Nanobody design against a Bacteroidales DUF551 domain-containing protein

The nanobody covered a surface of the target, a DUF551 domain-containing protein from Bacteroidales, made of strands, neighbouring loops and one face of a helix. This surface offered exposed backbone for hydrogen bonding, aromatic and methionine side chains for nonpolar contact, and several charged groups. All structures and binding outcomes described here were computed, and none was measured.

Target sequence: MKKNIREAIKEHLYANAFATDPNNPGFVDRFFEHTKAAEWGADWRINSVWHDVKELPENNTWFLAQIGNDCFDTFTMRVESDRWKQWCKGMNIIRWSYIKDLLPNMED

Starting nanobody: EVQLVESGGGLVQPGRSLTLSCAASGFTISGGAMGWYRQAPGKQRELVAAIGQRHTGYADSVKGRFTISRDNAKNSIYLQMNSLRPEDTALYYCAADDPDDGPLYWGQGTQVTVSS

The two are predicted to dock like this:
């Protein structure tokens, strides 16, 4: 079972000796600052892949659309401004993400 | 050759029903975005109903009256039009994206006329 991201960050920082000397006068400040930086990076990665419906997807690129609250569907389509607006309104799309950006970062 | 062929249009009285069909050939519809559009005289073409892989969507003017569906085995989509009104009179077009990086395809249209 995966831990929440805050717990994973803390364990990583602690296990890798980044700020492992609690007697160091700056220990709490350095641990806090690195924890905040890691949280920012994780939040950025999660949030950066989602696009507002005002932004048009690239033509013929697969994307995941959020439909209303908790429903999702996938599309690839030729996107023009008028068509995109009508499609989003009809399908009730509120945000979207390219499928390629949702895949794990995998080495070649 | 890619084709979308609409059928099922006609002249009907208000309150009646019609079913429009759109058969695709030359590509497989199961992966693409598809929909029905209509254009009344003097108006811009508008989306009527859309179908993704799992979800459907409708223009406000037809919600509760029209239903889009897909039959992947027949490579076709349908528009069930109930409680037809004179303002539904238009040329109805099927449109589909080819998910294999193709263009947006349009049918030639089928006329629906709702009149007493």
């Amino acid at each position: 079972m995966k831990k929440n991201i805050r717990e994973a960050i803390k364990e990583h920082l602690y296990a890798n000796a980044f700020a492992t000397d609690p007697n160091n006068p700056g220990f709490v400040d350095r641990f806090f600052e690195h924890t905040k930086a890691a949280e920012w990076g994780a939040d950025w990665r999660i949030n950066s892949v989602w696009h507002d419906v005002k932004e048009l997807p690239e033509n013929n690129t697969w994307f995941l659309a959020q439909i209303g609250n908790d429903c999702f569907d996938t599309f690839t389509m030729r996107v023009e401004s008028d068509r995109w607006k009508q499609w989003c309104k009809g399908m009730n799309i509120i945000r979207w993400s390219y499928i390629k950006d949702l895949l794990p970062n995998m080495e070649d | 050759e890619v084709q979308l062929v609409e059928s099922g249009g006609g002249l009907v009285q208000p309150g009646r029903s019609l079913t429009l069909s759109c058969a695709a050939s030359g590509f497989t519809i199961s992966g693409g975005a598809m929909g029905w559009y209509r254009q009344a005289p003097g108006k811009q073409r508008e989306l009527v109903a859309a179908i993704g892989q799992r979800h459907t969507g409708y223009a406000d003017s037809v919600k509760g009256r029209f239903t889009i569906s897909r039959d992947n085995a027949k490579n076709s989509i349908y528009l069930q039009m109930n409680s037809l009104r004179p303002e539904d009179t238009a040329l109805y077009y099927c449109a589909a994206d080819d998910p294999d990086d193709g263009p947006l395809y349009w049918g030639q249209g089928t006329q629906v006329t709702v009149s007493s």

Numbering is sequential along each chain and follows no antibody scheme. At the start, the binder's CDR2 residues Q53, R54 and H55 lay along the target strand around D73. Binder A33 and A50 met the nonpolar patch around target W87, while binder Y37, L47 and Y58 made hydrogen bonds to the helix at R83, Q86 and G90, respectively. CDR3 reached R83 and the target loops. Every change below was made in the binder, and each variant was built from and compared with the working design, the best one up to that point.

R54N changed a CDR2 arginine that made a backbone hydrogen bond to target D73. Computed binding stayed about level, and the change was not kept. N54 made the same bond. Because this contact used the main chain, the side chain and its positive charge probably contributed little.

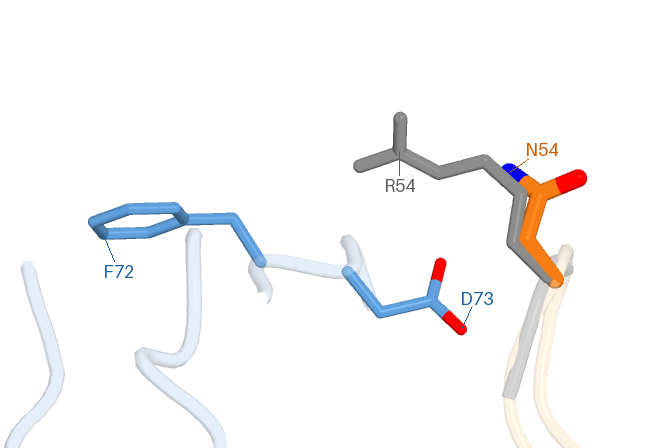
R54N beside target F72 and D73, with the old side chain in gray, the new one in orange and target residues in blue. Each close-up shows one of several predicted models, with close polar atoms joined by dashes; only those that persist from model to model count as bonds in the text.

T56M+G57V altered adjacent CDR2 residues: T56 grazed target M91, and G57 lay lightly against G90 and M91. The predicted effect was strongly negative, and the pair was dropped. The variant could not be placed reliably on the target. Valine may have crowded the helix or disfavoured a backbone shape open to glycine, but its effect could not be separated from that of the methionine.

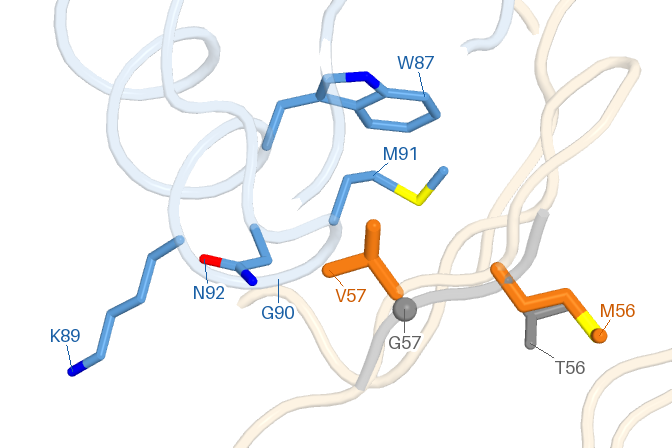
T56M+G57V laid onto the earlier design's pose, with target W87, K89, G90, M91 and N92.

D97V replaced a CDR3 aspartate that rested against target M77, hydrogen-bonded to the backbone of R78 and formed a salt bridge with R83. Computed binding went down sharply, so D97 stayed. No dependable bound arrangement emerged. Valine is similar in size but its side chain can make neither polar interaction, which suggests that the carboxylate was an important anchor.

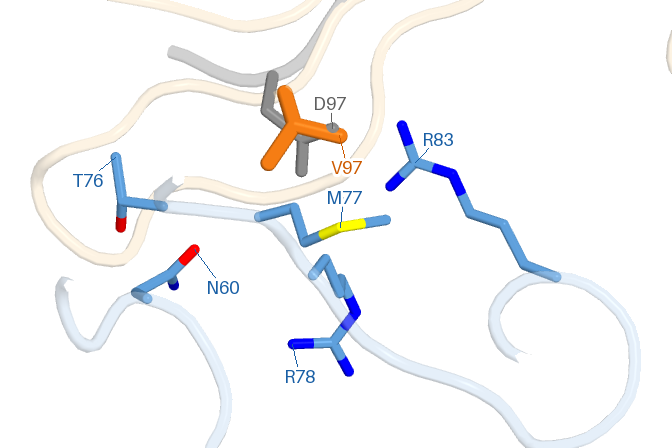
D97V superimposed on the earlier pose, among target N60, T76, M77, R78 and R83.

G32A added a methyl group to a CDR1 glycine that just reached target T76. Computed binding went up, and this variant became the working design. A32 had no consistent contact with the target, so the contacts did not explain the gain. One possibility is that alanine, being less flexible than glycine, steadied the loop.

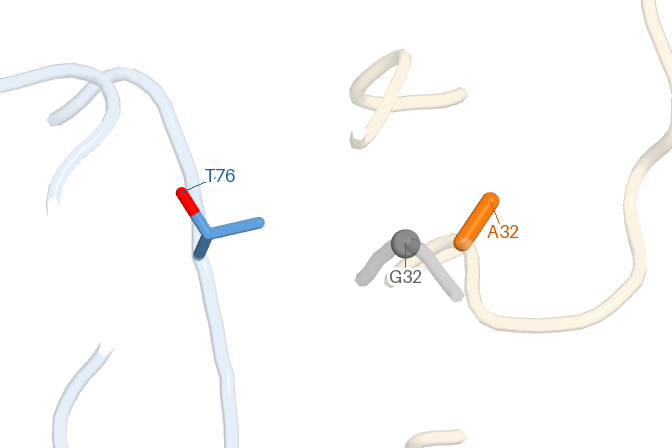
G32A shown with target T76.

L104E put a negative charge in place of a CDR3 leucine that lay against target R78 and R83. The predicted effect was negative, and leucine was retained. E104 still touched R83 and formed a salt bridge with it, but the R78 contact was gone. The new charge pair may not have repaid the lost packing and the cost of drawing a carboxylate out of water, especially as binder D97 was already a partner for R83.

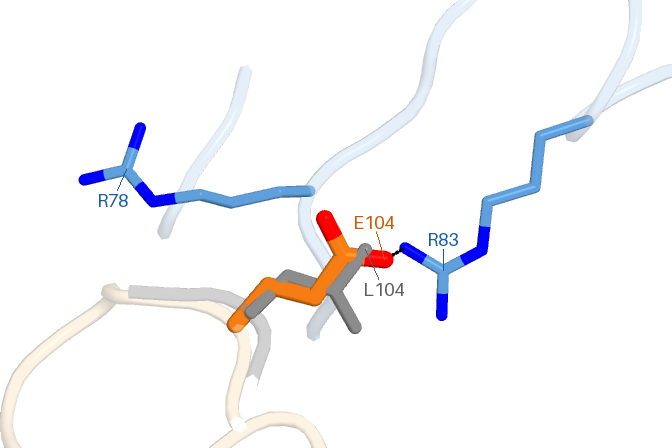
L104E next to target R78 and R83.

A33N exchanged the CDR1 alanine resting on target W87 for a larger, polar residue. This sent computed binding down, and the working design kept A33. N33 touched F75 as well as W87 and hydrogen-bonded to the backbone of T76, while binder H55 gained a hydrogen bond to target D73. These added contacts did not account for the decline. Perhaps an amide was costly to bury beside aromatic rings that a methyl group already suited.

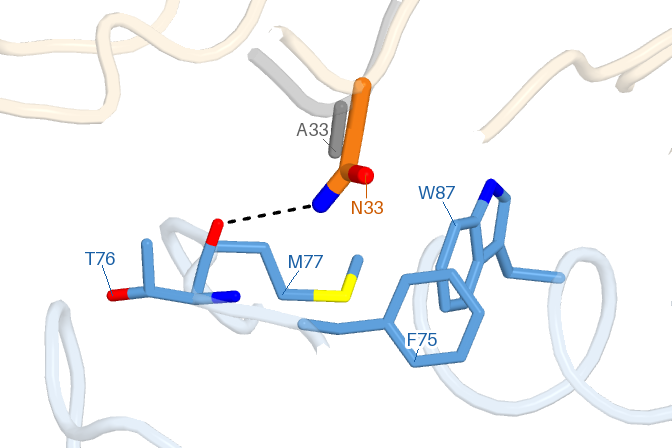
A33N with target F75, T76, M77 and W87.

Q53D changed a CDR2 glutamine that leaned on target D73 and made a backbone hydrogen bond to it. A large drop in computed binding followed, and the change was discarded. The variant's position on the target was uncertain. A likely cause was repulsion between the new carboxylate and that of D73, possibly compounded by the shorter side chain's reduced reach.

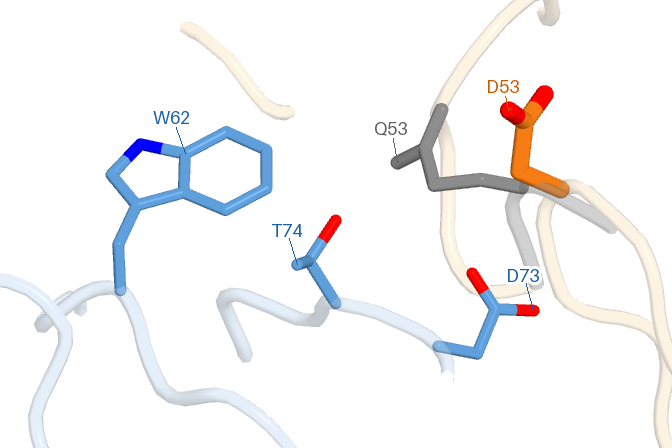
Q53D near target W62, D73 and T74.

Q53W placed a large aromatic ring at the same position, where glutamine lay against target D73. The predicted effect was negative, though less so than with aspartate, and Q53 remained. W53 preserved the backbone hydrogen bond but no longer nestled against D73. Together, the two variants suggested that a flexible, neutral, polar side chain fitted this spot better than an acid or a rigid ring.

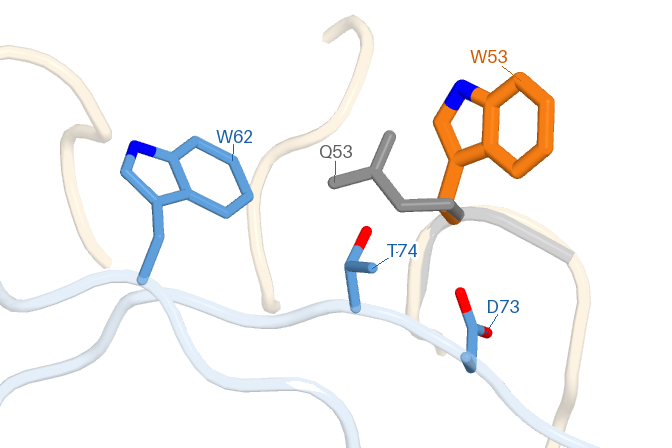
Q53W near target W62, D73 and T74.

H55W enlarged the CDR2 histidine that touched target I67 and made a backbone hydrogen bond to D73. Computed binding went far down, leaving the working design as it was. No trustworthy complex was obtained. The broad, rigid indole may have been unable to fit beside the target strands without pulling the binder's backbone away from D73.

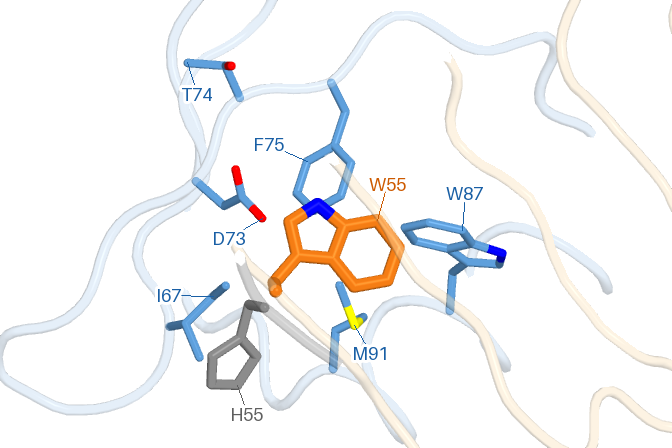
H55W overlaid on the earlier pose, with target I67, D73, T74, F75, W87 and M91.

Y58F removed the hydroxyl from a CDR2 tyrosine whose backbone hydrogen-bonded to the backbone of target G90. The predicted effect was roughly neutral, and Y58 was left in place. F58 held the same main-chain bond, so the hydroxyl appeared dispensable. Whether the ring itself mattered was not tested.

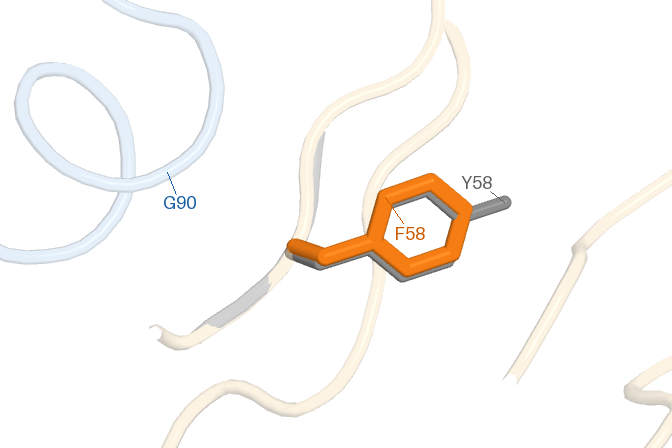
Y58F beside target G90.

G57T+P103L combined a CDR2 change, at the glycine skimming target G90 and M91, with a CDR3 change, at a proline in slight contact with target R78. Together they had a strongly negative predicted effect, and neither was carried forward. The variant lacked a well-defined placement. Threonine branches close to the backbone, as valine does, and may have fitted poorly at position 57, although losing the proline could also have loosened CDR3.

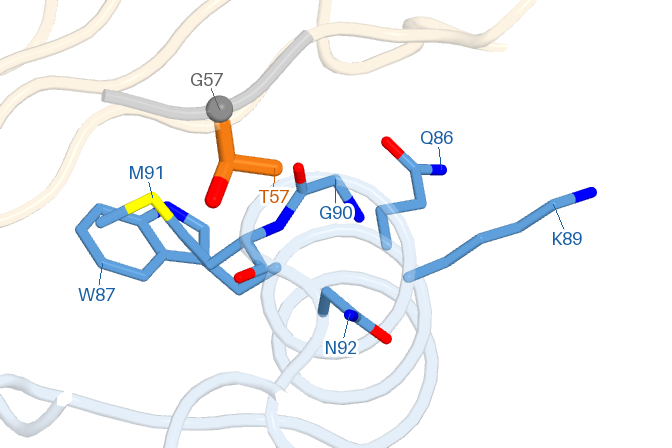
G57T laid onto the earlier pose, with target Q86, W87, K89, G90, M91 and N92.

H55R+D101Y replaced the histidine that met target I67 and D73, along with a CDR3 aspartate that touched and hydrogen-bonded to target N60. The predicted effect was positive, and both changes joined G32A in the working design. R55 kept the backbone bond to D73 and lay along I67, C71 and D73. Y101 gave up the hydrogen bond but spread across target N60, T61, W62 and T76. The tyrosine ring probably covered this loop surface more fully, while arginine, flexible where tryptophan was rigid, could follow the strand near an acidic residue. This variant alone could not divide the credit between them.

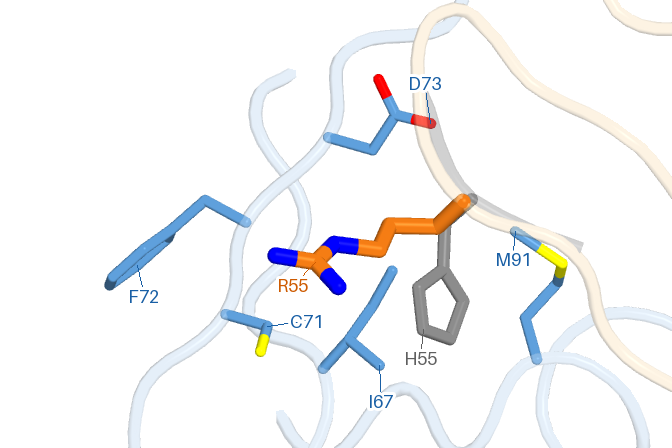
H55R with target I67, C71, F72, D73 and M91.

D98E lengthened a CDR3 aspartate that had only marginal contact with target T76. Computed binding went down steeply, and D98 was retained. There was no reliable bound model, and so faint an original contact did not explain the loss. Since the charge was unchanged, the shorter side chain may have been needed to hold the shape of CDR3 next to D97.

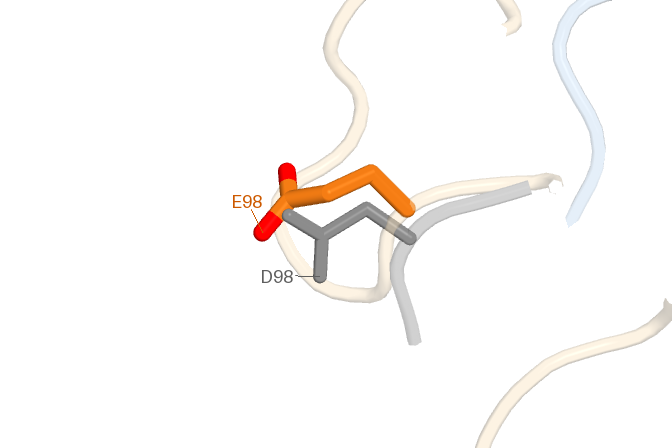
D98E superimposed on the earlier pose, with no target residue near enough to draw.

I51N made a polar residue of a CDR2 isoleucine that only brushed target W87. The predicted effect was large and negative, so the change was set aside. The binder found no convincing position on the target. In nanobodies this isoleucine usually points into the domain's own core, and asparagine may have weakened the support beneath CDR2.

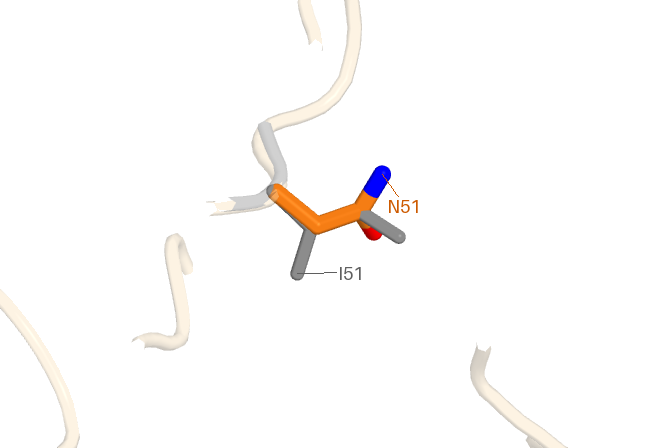
I51N overlaid on the earlier pose, with no target residue within drawing range.

G52D+Q53L changed a glycine lying lightly against target D73, F75 and M91, together with the neighbouring glutamine. In the working design at this stage, Q53 held its contacts with D73 and also hydrogen-bonded to the backbone of target T74. Computed binding fell a long way, and both changes were dropped. New contacts could not be assigned with confidence. Aspartate may have brought bulk and like charge too near D73, and leucine has no side-chain group for hydrogen bonding to T74. Either could have been responsible.

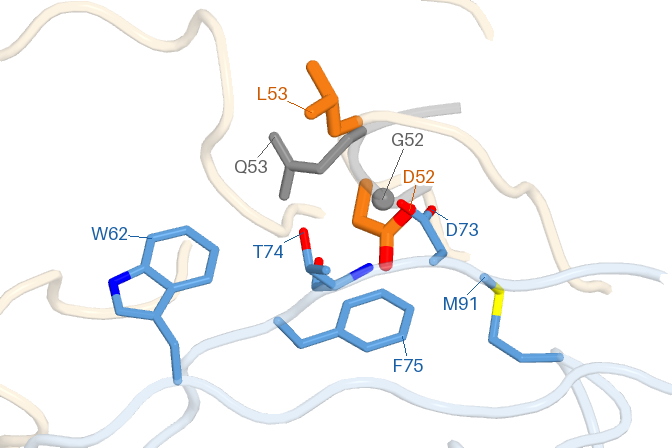
G52D+Q53L laid onto the earlier pose, with target W62, D73, T74, F75 and M91.

L104W introduced a bulky ring at the CDR3 leucine, which at this point rested against target R83. The result was a strongly negative predicted effect, and L104 stayed. The complex was too uncertain to read contacts from. Tryptophan may have crowded R83 and its binder partners, Y37 and D97. Taken with L104E, this pointed to a preference for a medium-sized nonpolar side chain.

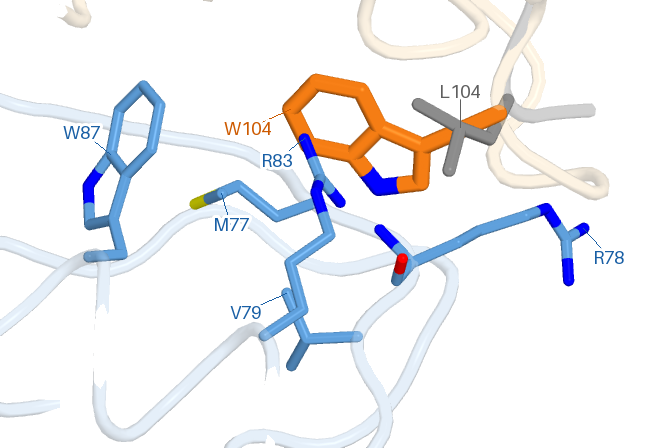
L104W superimposed on the earlier pose, among target M77, R78, V79, R83 and W87.

A50W+G57T enlarged two small CDR2 residues, the alanine seated against target W87 and M91 and the glycine at the edge of G90 and M91. Computed binding went down heavily, and the working design was unchanged. No credible binding position was found. Tryptophan probably had little room where a methyl group already met the target. However, every variant that altered G57 fared this badly, each with a different partner change, so the glycine was also a suspect.

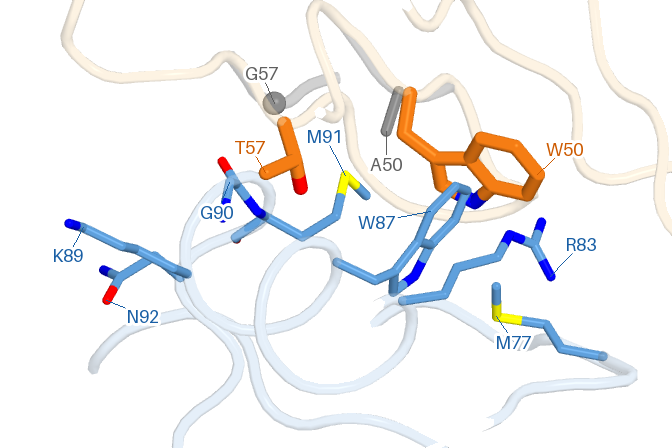
A50W+G57T overlaid on the earlier pose, with target M77, R83, W87, K89, G90, M91 and N92.

Y101D restored the original aspartate in place of the tyrosine covering target N60, T61, W62 and T76, while leaving binder R55 in place. The predicted effect was negative, so Y101 was kept. D101 only grazed N60, and binder Q53 lost its hydrogen bond to the backbone of target T74. This reversal isolated a contribution from the tyrosine, which probably came from covering the loops and perhaps from helping to seat CDR2. It did not establish whether H55R helped on its own.

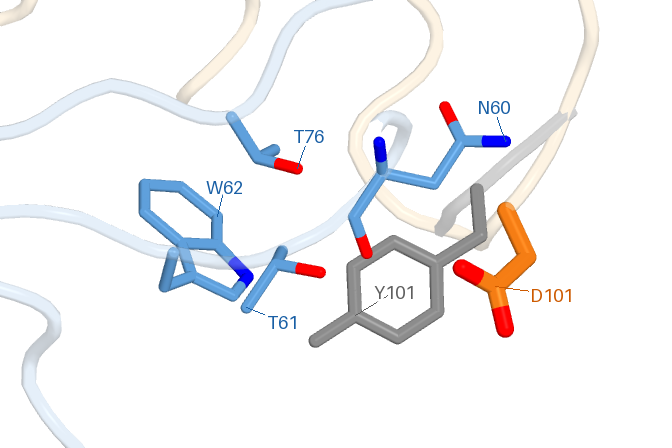
Y101D with target N60, T61, W62 and T76.

The best design overall was G32A+H55R+D101Y. Its computed binding was far above that of the starting nanobody, and its interface was predicted with moderate confidence. That model also showed binder P99 against target W62 and a salt bridge from binder D60 to target K89.

Final nanobody: EVQLVESGGGLVQPGRSLTLSCAASGFTISGAAMGWYRQAPGKQRELVAAIGQRRTGYADSVKGRFTISRDNAKNSIYLQMNSLRPEDTALYYCAADDPDYGPLYWGQGTQVTVSS

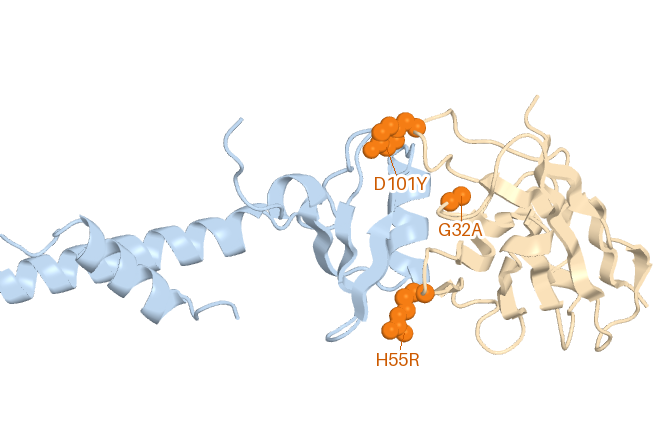
The whole final complex, with the target in pale blue, the binder in pale orange and the side chains changed by G32A+H55R+D101Y as orange spheres.

For this target, the predictions favored a binder whose CDR2 backbone, at positions 53 to 55, hydrogen-bonded to target D73. Glutamine was preferred at 53, arginine or histidine suited 55, and 54 accepted asparagine as readily as arginine. Around target R83, they favored aspartate at binder position 97 and leucine at 104, alongside the framework Y37. The target loops around N60 and W62 were better served by tyrosine than by aspartate at binder position 101. Small alanines at binder positions 33 and 50 faced target W87, and alanine was preferred to glycine at 32. Binder L47 and Y58 held the helix through backbone hydrogen bonds, with phenylalanine serving about as well at 58. The framework contacts were never varied.

The predictions disfavored an acid at binder position 53, tryptophan at 53, 55 or 104, and valine in place of the carboxylate at 97. They also went against trading a nonpolar fit at 33 or 104 for an extra hydrogen bond or salt bridge. Binder I51 and D98 were best left alone despite their slight contact with the target. The same caution applied to enlarging A50, G52 or G57, although that evidence came only from paired changes.